The target is ADP-ribosylation/crystallin J1.

Target sequence: MAPSTLTTTLYRPVGQAELDLIEASGRRRFPPRLPEQPIFYPVCNEEYATQIASRWNTAEGKVGYVTRFAVRSDFLARYDVQIVGSRVHAEYWIPAEDLEAFNDAIVGTIEVIGEHRAGGHDTTKDTTAR

Starting minibinder sequence: NKKEEARKYIKELEELFAKLIKTSDKKEKIELLKQMRDTFKKIFEIAELGEDELGERFRSMTDGGRKGLRKFAKDVEKKLQ

This is the structural model for those sequences.
Amino acid sequence: MAPSTLTTTLYRPVGQAELDLIEASGRRRFPPRLPEQPIFYPVCNEEYATQIASRWNTAEGKVGYVTRFAVRSDFLARYDVQIVGSRVHAEYWIPAEDLEAFNDAIVGTIEVIGEHRAGGHDTTKDTTAR
Amino acid sequence: NKKEEARKYIKELEELFAKLIKTSDKKEKIELLKQMRDTFKKIFEIAELGEDELGERFRSMTDGGRKGLRKFAKDVEKKLQ
């Protein structure tokens, strides 16, 4: 029984490897960060997540996914929203050592709400490199 | 002159990143990231890069470790040619 009734909807653009791990968790948890990745970056709106998934996660023919999930608002109150760019570029900076607690504060499941591909005309057809 | 100014801020980013990955103090991590964001913005202004890319490039750089920082530095120097 959760003590809080309020949640905040957050988003995270992910690639296939991270999505596979999320699905292995029963769509309940994000995987731990690597040692050189000291911060976990959930974002505050779908537009920003879509921007990253469609432009960044599709490099070299890879697929970008947009995930959506709900987190207890009383957990998030410990952190500030950070703007990195214009006002649509709002995110949280969650220290990696807090990610396990962040995952425990997720309510319900992590849902895939978008899938983006770069298309089939990547650089593999460039014969001038030979 | 713009190249020299950008190199100064890139060196500053390198120093901040080294501290970020070493510290175990969560409060210090956040303060270092704020400083890195501010320094990163200055480089974007010098190189006349679009603000729409700032967030995703910042995130990519900090997740890419030393390699990510070196790649960003090369991109900036190329832009300032």
């Amino acid at each position: 029984m959760a003590p809080s009734t309020l949640t905040t909807t957050l988003y995270r653009p992910v690639g296939q490897a991270e999505l596979d791990l999320i699905e292995a968790s029963g769509r309940r948890r994000f995987p731990p960060r690597l040692p050189e990745q000291p911060i976990f970056y959930p974002v505050c709106n779908e537009e920003y997540a879509t921007q990253i998934a469609s432009r960044w996660n599709t490099a070299e023919g890879k697929v970008g996914y947009v995930t959506r999930f709900a987190v207890r608002s009383d957990f998030l109150a410990r952190y500030d929203v950070q703007i990195v760019g214009s006002r649509v570029h709002a995110e949280y900076w969650i220290p990696a050592e807090d990610l396990e607690a962040f995952n425990d504060a997720i309510v319900g499941t992590i849902e895939v709400i978008g899938e983006h591909r770069a298309g089939g005309h990547d650089t593999t057809k460039d014969t001038t490199a030979r | 002159n713009k190249k020299e100014e950008a190199r100064k801020y890139i060196k500053e980013l390198e120093e901040l990143f080294a501290k970020l990955i070493k510290t175990s103090d969560k409060k210090e991590k956040i303060e270092l990231l704020k400083q890195m964001r501010d320094t990163f913005k200055k480089i974007f202004e010098i190189a006349e890069l679009g603000e729409d890319e700032l967030g995703e490039r910042f995130r990519s750089m900090t997740d890419g470790g030393r390699k990510g920082l070196r790649k960003f530095a090369k991109d900036v120097e190329k832009k300032l040619q």

All structures and binding effects described here are computed predictions, not measurements.

The first design makes the binder substitutions S24H, E51D, R59M and T62Y. Originally, S24 grazes target E97, E51 touches target G85, and T62 hydrogen-bonds to target Y41. R59 lies against target P13, Y41 and I52, near the like-charged R12. So changed, the binder is predicted to bind about as before. M59 removes the charge conflict and adds target V43, while Y62 loses the hydrogen bond, so the effects may cancel. The starting design remains the parent sequence, which only an improvement replaces.

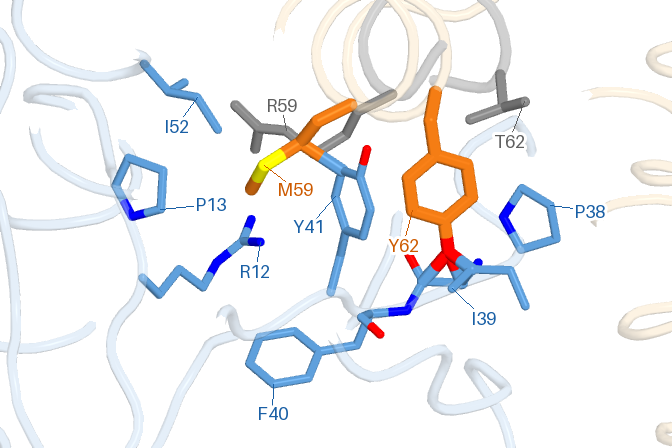
R59M and T62Y near target R12, Y41 and I52, with old side chains gray, new ones orange and target residues blue. These views use one predicted model apiece and draw its polar contacts as dashes; the description keeps to bonds found in a majority of the models.

L49F changes a binder loop residue with no lasting target contact. Predicted affinity stays near that of the parent sequence. F49 also fails to engage the target, which probably explains why its bulk adds nothing.

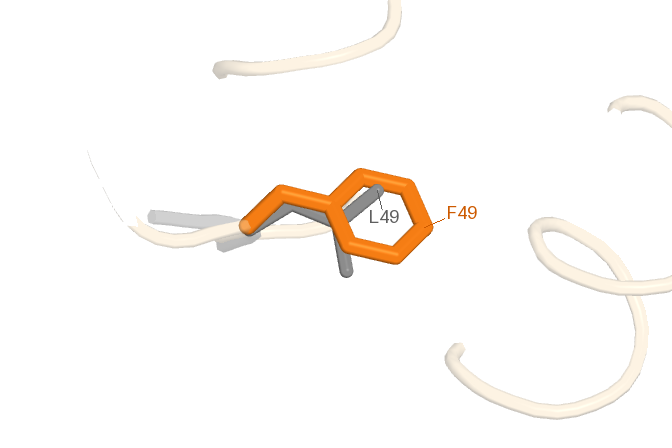
L49F, with no target residue close enough to draw.

R59H alters only the helix 3 arginine beside target R12. Against the parent sequence, it is predicted to make a better binder. H59 stays against target Y41 and I52 and hydrogen-bonds to target E91. A largely neutral ring with a polar group likely suits this partly hydrophobic pocket better than a positive charge. R59H is carried forward.

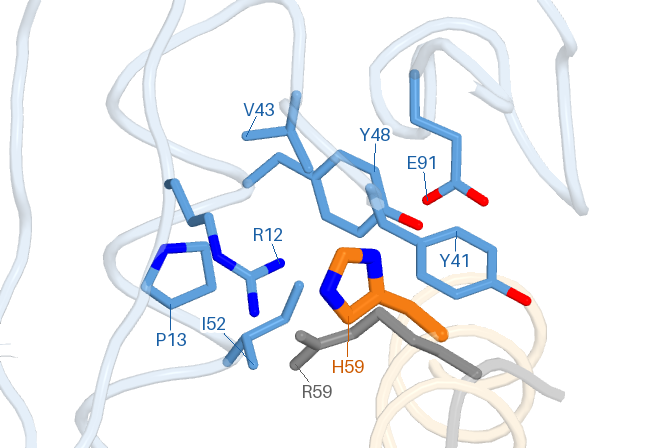
R59H among target R12, Y41, I52 and E91.

I21V trims a helix 1 residue resting on target E36 and P38. The binder is expected to bind about as readily as before. Valine keeps both contacts, so the extra carbon appears dispensable.

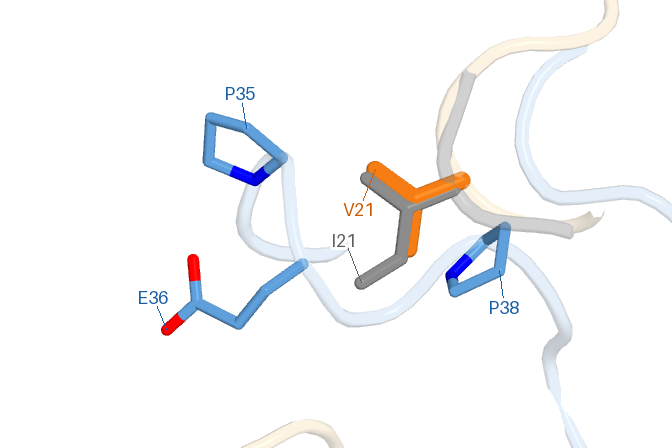
I21V beside target E36 and P38.

The next design combines R37V, R57L, D63L and R66A. Binder R37 hydrogen-bonds to the target I83 backbone, and R57 touches target W56. D63 forms salt bridges with target R12 and R33, as R66 does with target E36. Predicted affinity falls below that of the parent sequence. All these interactions disappear, although V37 meets target V84 and W93, and L63 meets target W56. The combined loss of polar partners is a plausible cause, but no substitution is isolated.

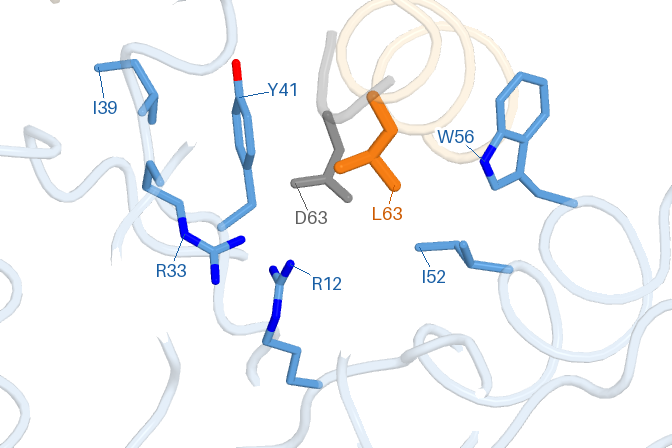
D63L near target R12, R33 and W56.

I30A, L33F, L54F and R57K come together. In helix 2, I30 and L33 cover target W93, with L33 also on target I39. L54 skims target V84 and G85, and R57 touches target W56. Against the parent sequence, the prediction is a far poorer binder. A30 and K57 lose contact, F33 adds target Y41, and F54 settles on target V84. Shrinking one neighbor of target W93 while enlarging another may unseat helix 2, since binder K26 also leaves target P95 and E97.

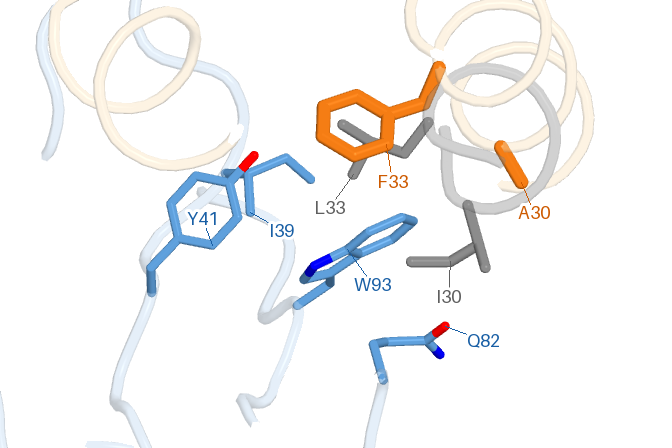
L33F and I30A near target I39, Y41 and W93.

Another design carries I21M, K29E, D52N and F58Y. Binder I21 touches target E36 and P38, K29 pairs with target E97, D52 grazes target H89, and F58 rests on target V84. The binder is now predicted to bind far less readily. M21 loses target P38, while N52 and Y58 keep their partners. E29 puts a negative charge beside target E97, making repulsion the likeliest contributor, though it is not tested alone.

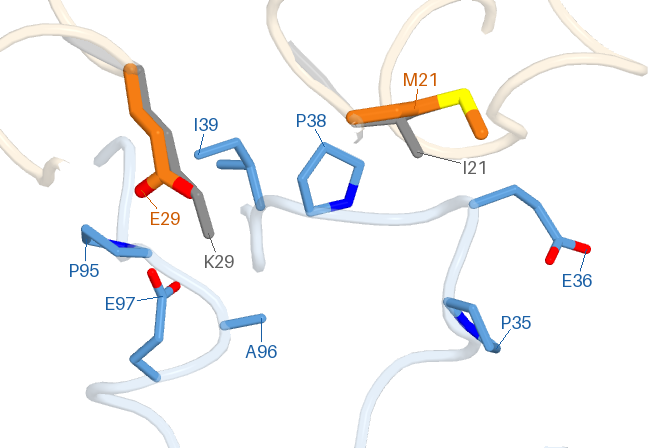
K29E and I21M near target E36, P38 and E97.

L54F alone enlarges the leucine skimming target V84 and G85. Modelled affinity is essentially retained. F54 lies against target V84, while binder R37 loses that contact. The earlier large drop with L54F therefore probably requires one or more of its companion substitutions.

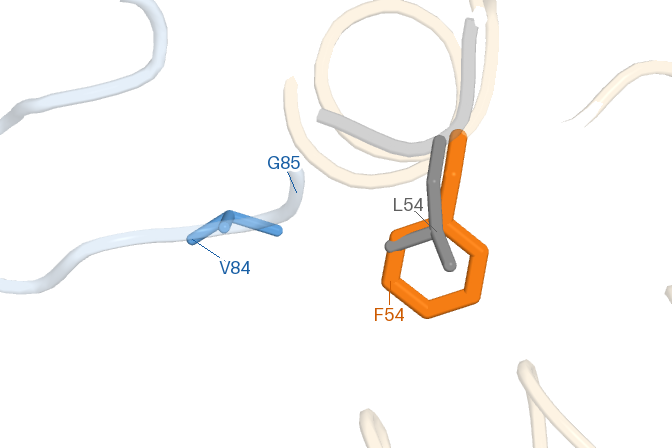
L54F beside target V84 and G85.

F17H, D52Y, E56T and D63A follow. Binder F17 and D52 only brush target E36 and H89, respectively. E56 forms a salt bridge with target R55, and D63 with target R12 and R33. Against the parent sequence, the binder is predicted to be about unchanged. H17 makes no steady contact and those bridges vanish, but Y52 reaches target R55 and W56, and T56 keeps a hydrogen bond to the latter. Either the bridges matter little or the new packing compensates.

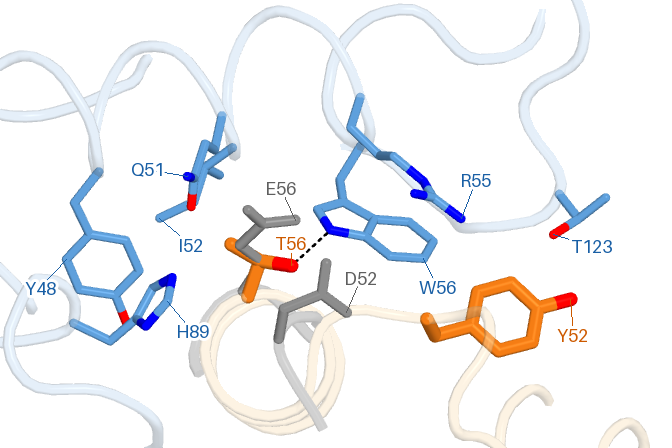
E56T and D52Y near target Q51, R55 and W56.

H59Y replaces the histidine bonded to target E91. The binder is expected to bind much as before. Y59 gives up that bond, but hydrogen-bonds to target R12 and the target Y41 backbone and fills more of the pocket. Either polar ring seems to serve, and more contacts need not mean tighter predicted binding.

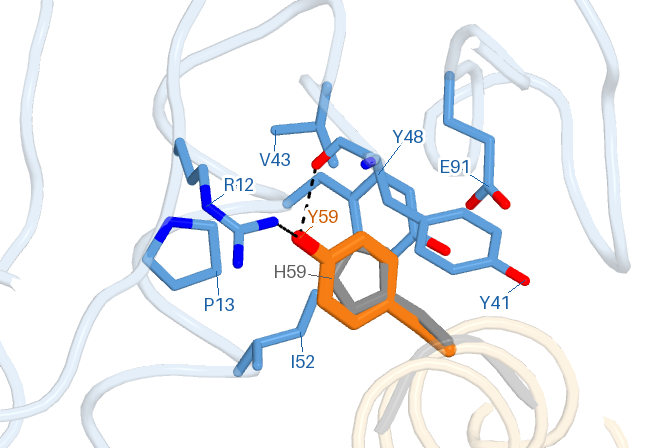
H59Y among target R12, Y41, V43 and E91.

The next substitutions are K29M, L33V, L54V and K67R. Binder K29 pairs with target E97, L33 covers target I39 and W93, L54 skims the surface, and K67 has no steady partner. Computed affinity holds near that of the parent sequence. M29 rests on target P38 and P95, and the other three positions behave as before. Binder K26 takes over the bridge to target E97, which may explain why removing the charge at position 29 is tolerated.

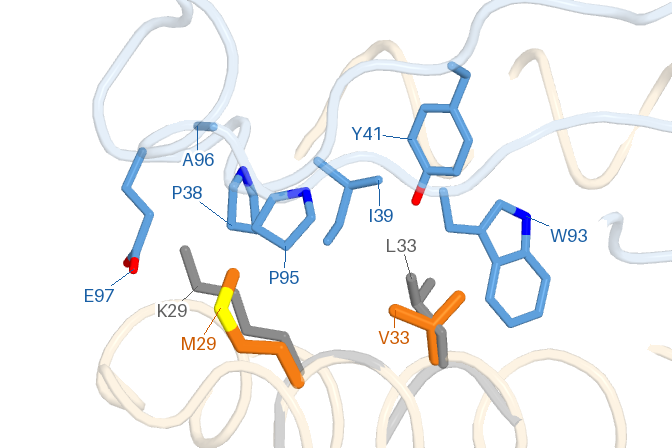
K29M and L33V near target P38, W93, P95 and E97.

S24R changes a binder loop residue that grazes target E97. Against the parent sequence, it is predicted to give a comparable binder. R24 stays at the margin and forms no salt bridge, so its charge apparently goes unused.

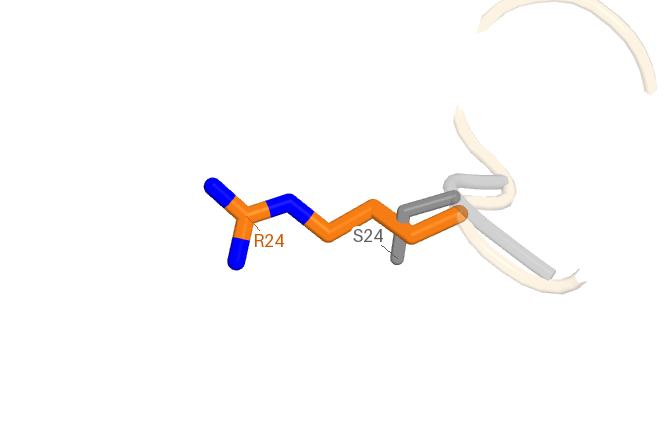
S24R, with no target residue near enough to show.

E56D shortens a helix 3 side chain that spans target Y48, Q51 and I52 and bonds to target R55 and W56. The binder is predicted to bind about as before. Aspartate keeps the salt bridge and hydrogen bond but leaves target Y48 and I52, suggesting that glutamate's extra reach contributes little.

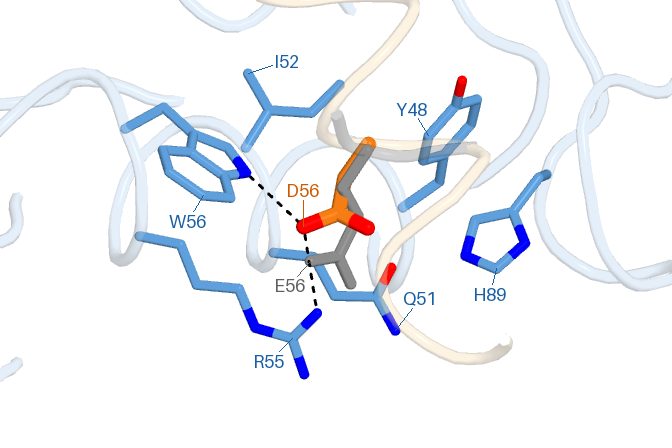
E56D near target Q51, R55 and W56.

F17V, K34E, R37E and G55N are combined. Binder F17 brushes target E36, K34 lies on target W93, and R37 bonds to the target I83 backbone. The G55 backbone hydrogen-bonds to target Y48 and V84. Predicted affinity drops far below that of the parent sequence. V17 and E34 withdraw, and E37 loses its hydrogen bond. N55 reaches target H89 but loses the backbone pairing with target V84. A side chain here may block the close approach glycine allows, though the charge reversals could also be responsible.

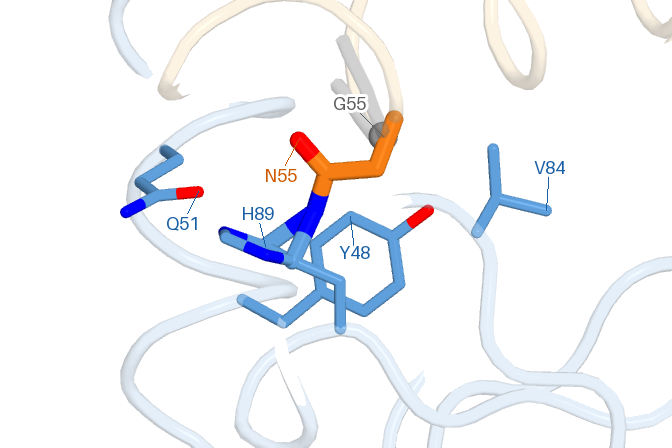
G55N among target Y48, V84 and H89.

E56P replaces the glutamate bonded to target R55 and W56, near the start of helix 3. Against the parent sequence, the prediction is a better binder. P56 forgoes those bonds and nestles against target Y48, Q51, W56 and H89. Proline often fits a helix's first turn, so it may steady the backbone while offering a nonpolar ring to aromatic neighbors. E56P joins the parent sequence.

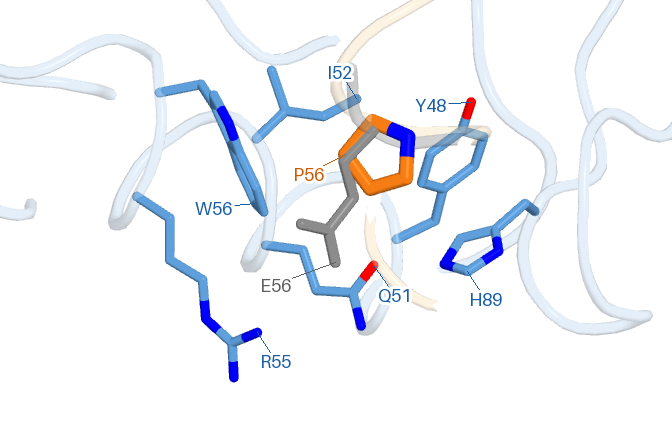
E56P among target Y48, Q51, W56 and H89.

R37F, L54Q, G55F and P56I come next. Binder R37, L54 and G55 line target residues I83 to G85, while P56 touches target Y48, Q51, W56 and H89. The binder is now expected to bind far less readily. F37 and F55 touch target V84 but lose their predecessors' hydrogen bonds, Q54 disengages, and I56 shifts toward target I52 and R55. Crowding at position 55 is again plausible, but position 37 changes in both designs that replace the glycine, so the cause stays unresolved.

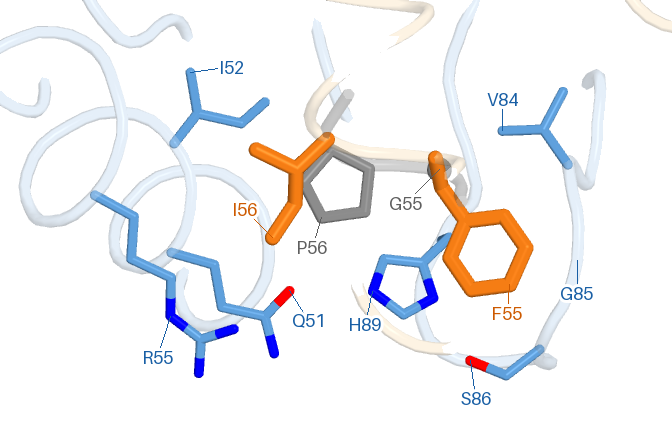
P56I and G55F near target R55, V84 and H89.

Another design brings F44V, E53L, T62A and K78E. Binder F44 and K78 have no steady target contact, loop residue E53 touches target W56, and T62 hydrogen-bonds to target Y41. Predicted affinity improves over the parent sequence. L53 lies across target R55 and W56, A62 touches target Y41 without the bond, and V44 and E78 remain off the interface. Leucine against tryptophan is an appealing explanation, but the credit cannot be divided. All four substitutions are kept.

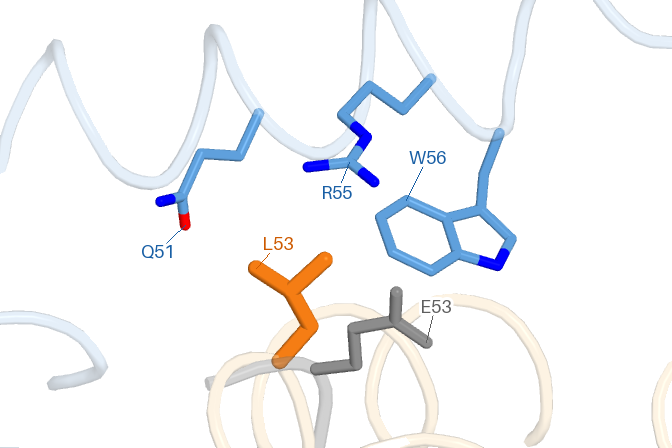
E53L beside target Q51, R55 and W56.

L33N changes the helix 2 leucine lying on target I39, Y41 and W93. Against the parent sequence, it is predicted to leave the binder about the same. N33 still touches target I39 and W93 and hydrogen-bonds to target Y41, perhaps offsetting the cost of burying a polar group. Leucine stays.

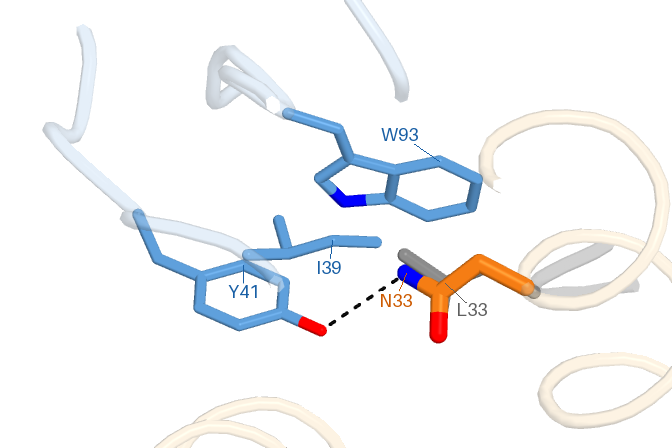
L33N among target I39, Y41 and W93.

The best design overall carries F44V, E53L, E56P, R59H, T62A and K78E. It is predicted to bind far better than the starting design, with a confidently modelled interface.

Final sequence: NKKEEARKYIKELEELFAKLIKTSDKKEKIELLKQMRDTFKKIVEIAELGEDLLGPRFHSMADGGRKGLRKFAKDVEEKLQ

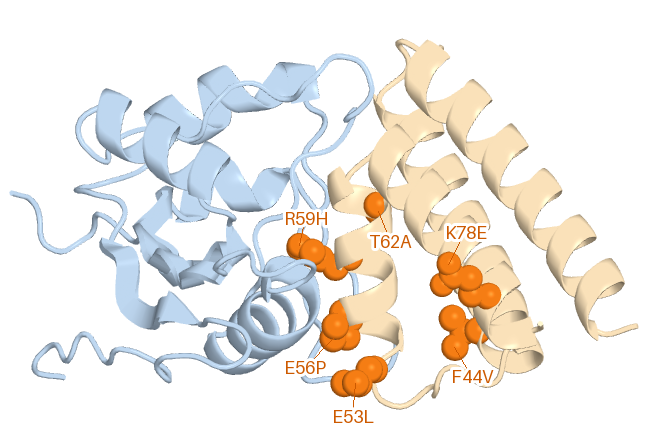
The final complex, with the target pale blue, the binder pale orange and side chains that differ from the start as orange spheres.

The predictions favor a binder whose helix 3 sits close against this target. That means glycine at 55 for backbone pairing with target V84, proline at 56 against target Y48 and W56, and a polar ring, histidine or tyrosine, at 59 beside target Y41. The gains at 56 and 59 rest on single substitutions, whereas leucine at 53 and alanine at 62 are supported only as part of a group. On helix 2, the favored pattern is I30 and a modestly sized residue at 33 over target W93, R37 beside target V84, and lysines at 26 and 29 facing target D98 and E97.

The predictions disfavor arginine at binder position 59, next to target R12. Less certainly, because these changes come in combinations, they argue against acids at 29, 34 or 37, a larger residue at 55, alanine at 30 paired with phenylalanine at 33, and removing the polar contacts of 37, 63 and 66 together.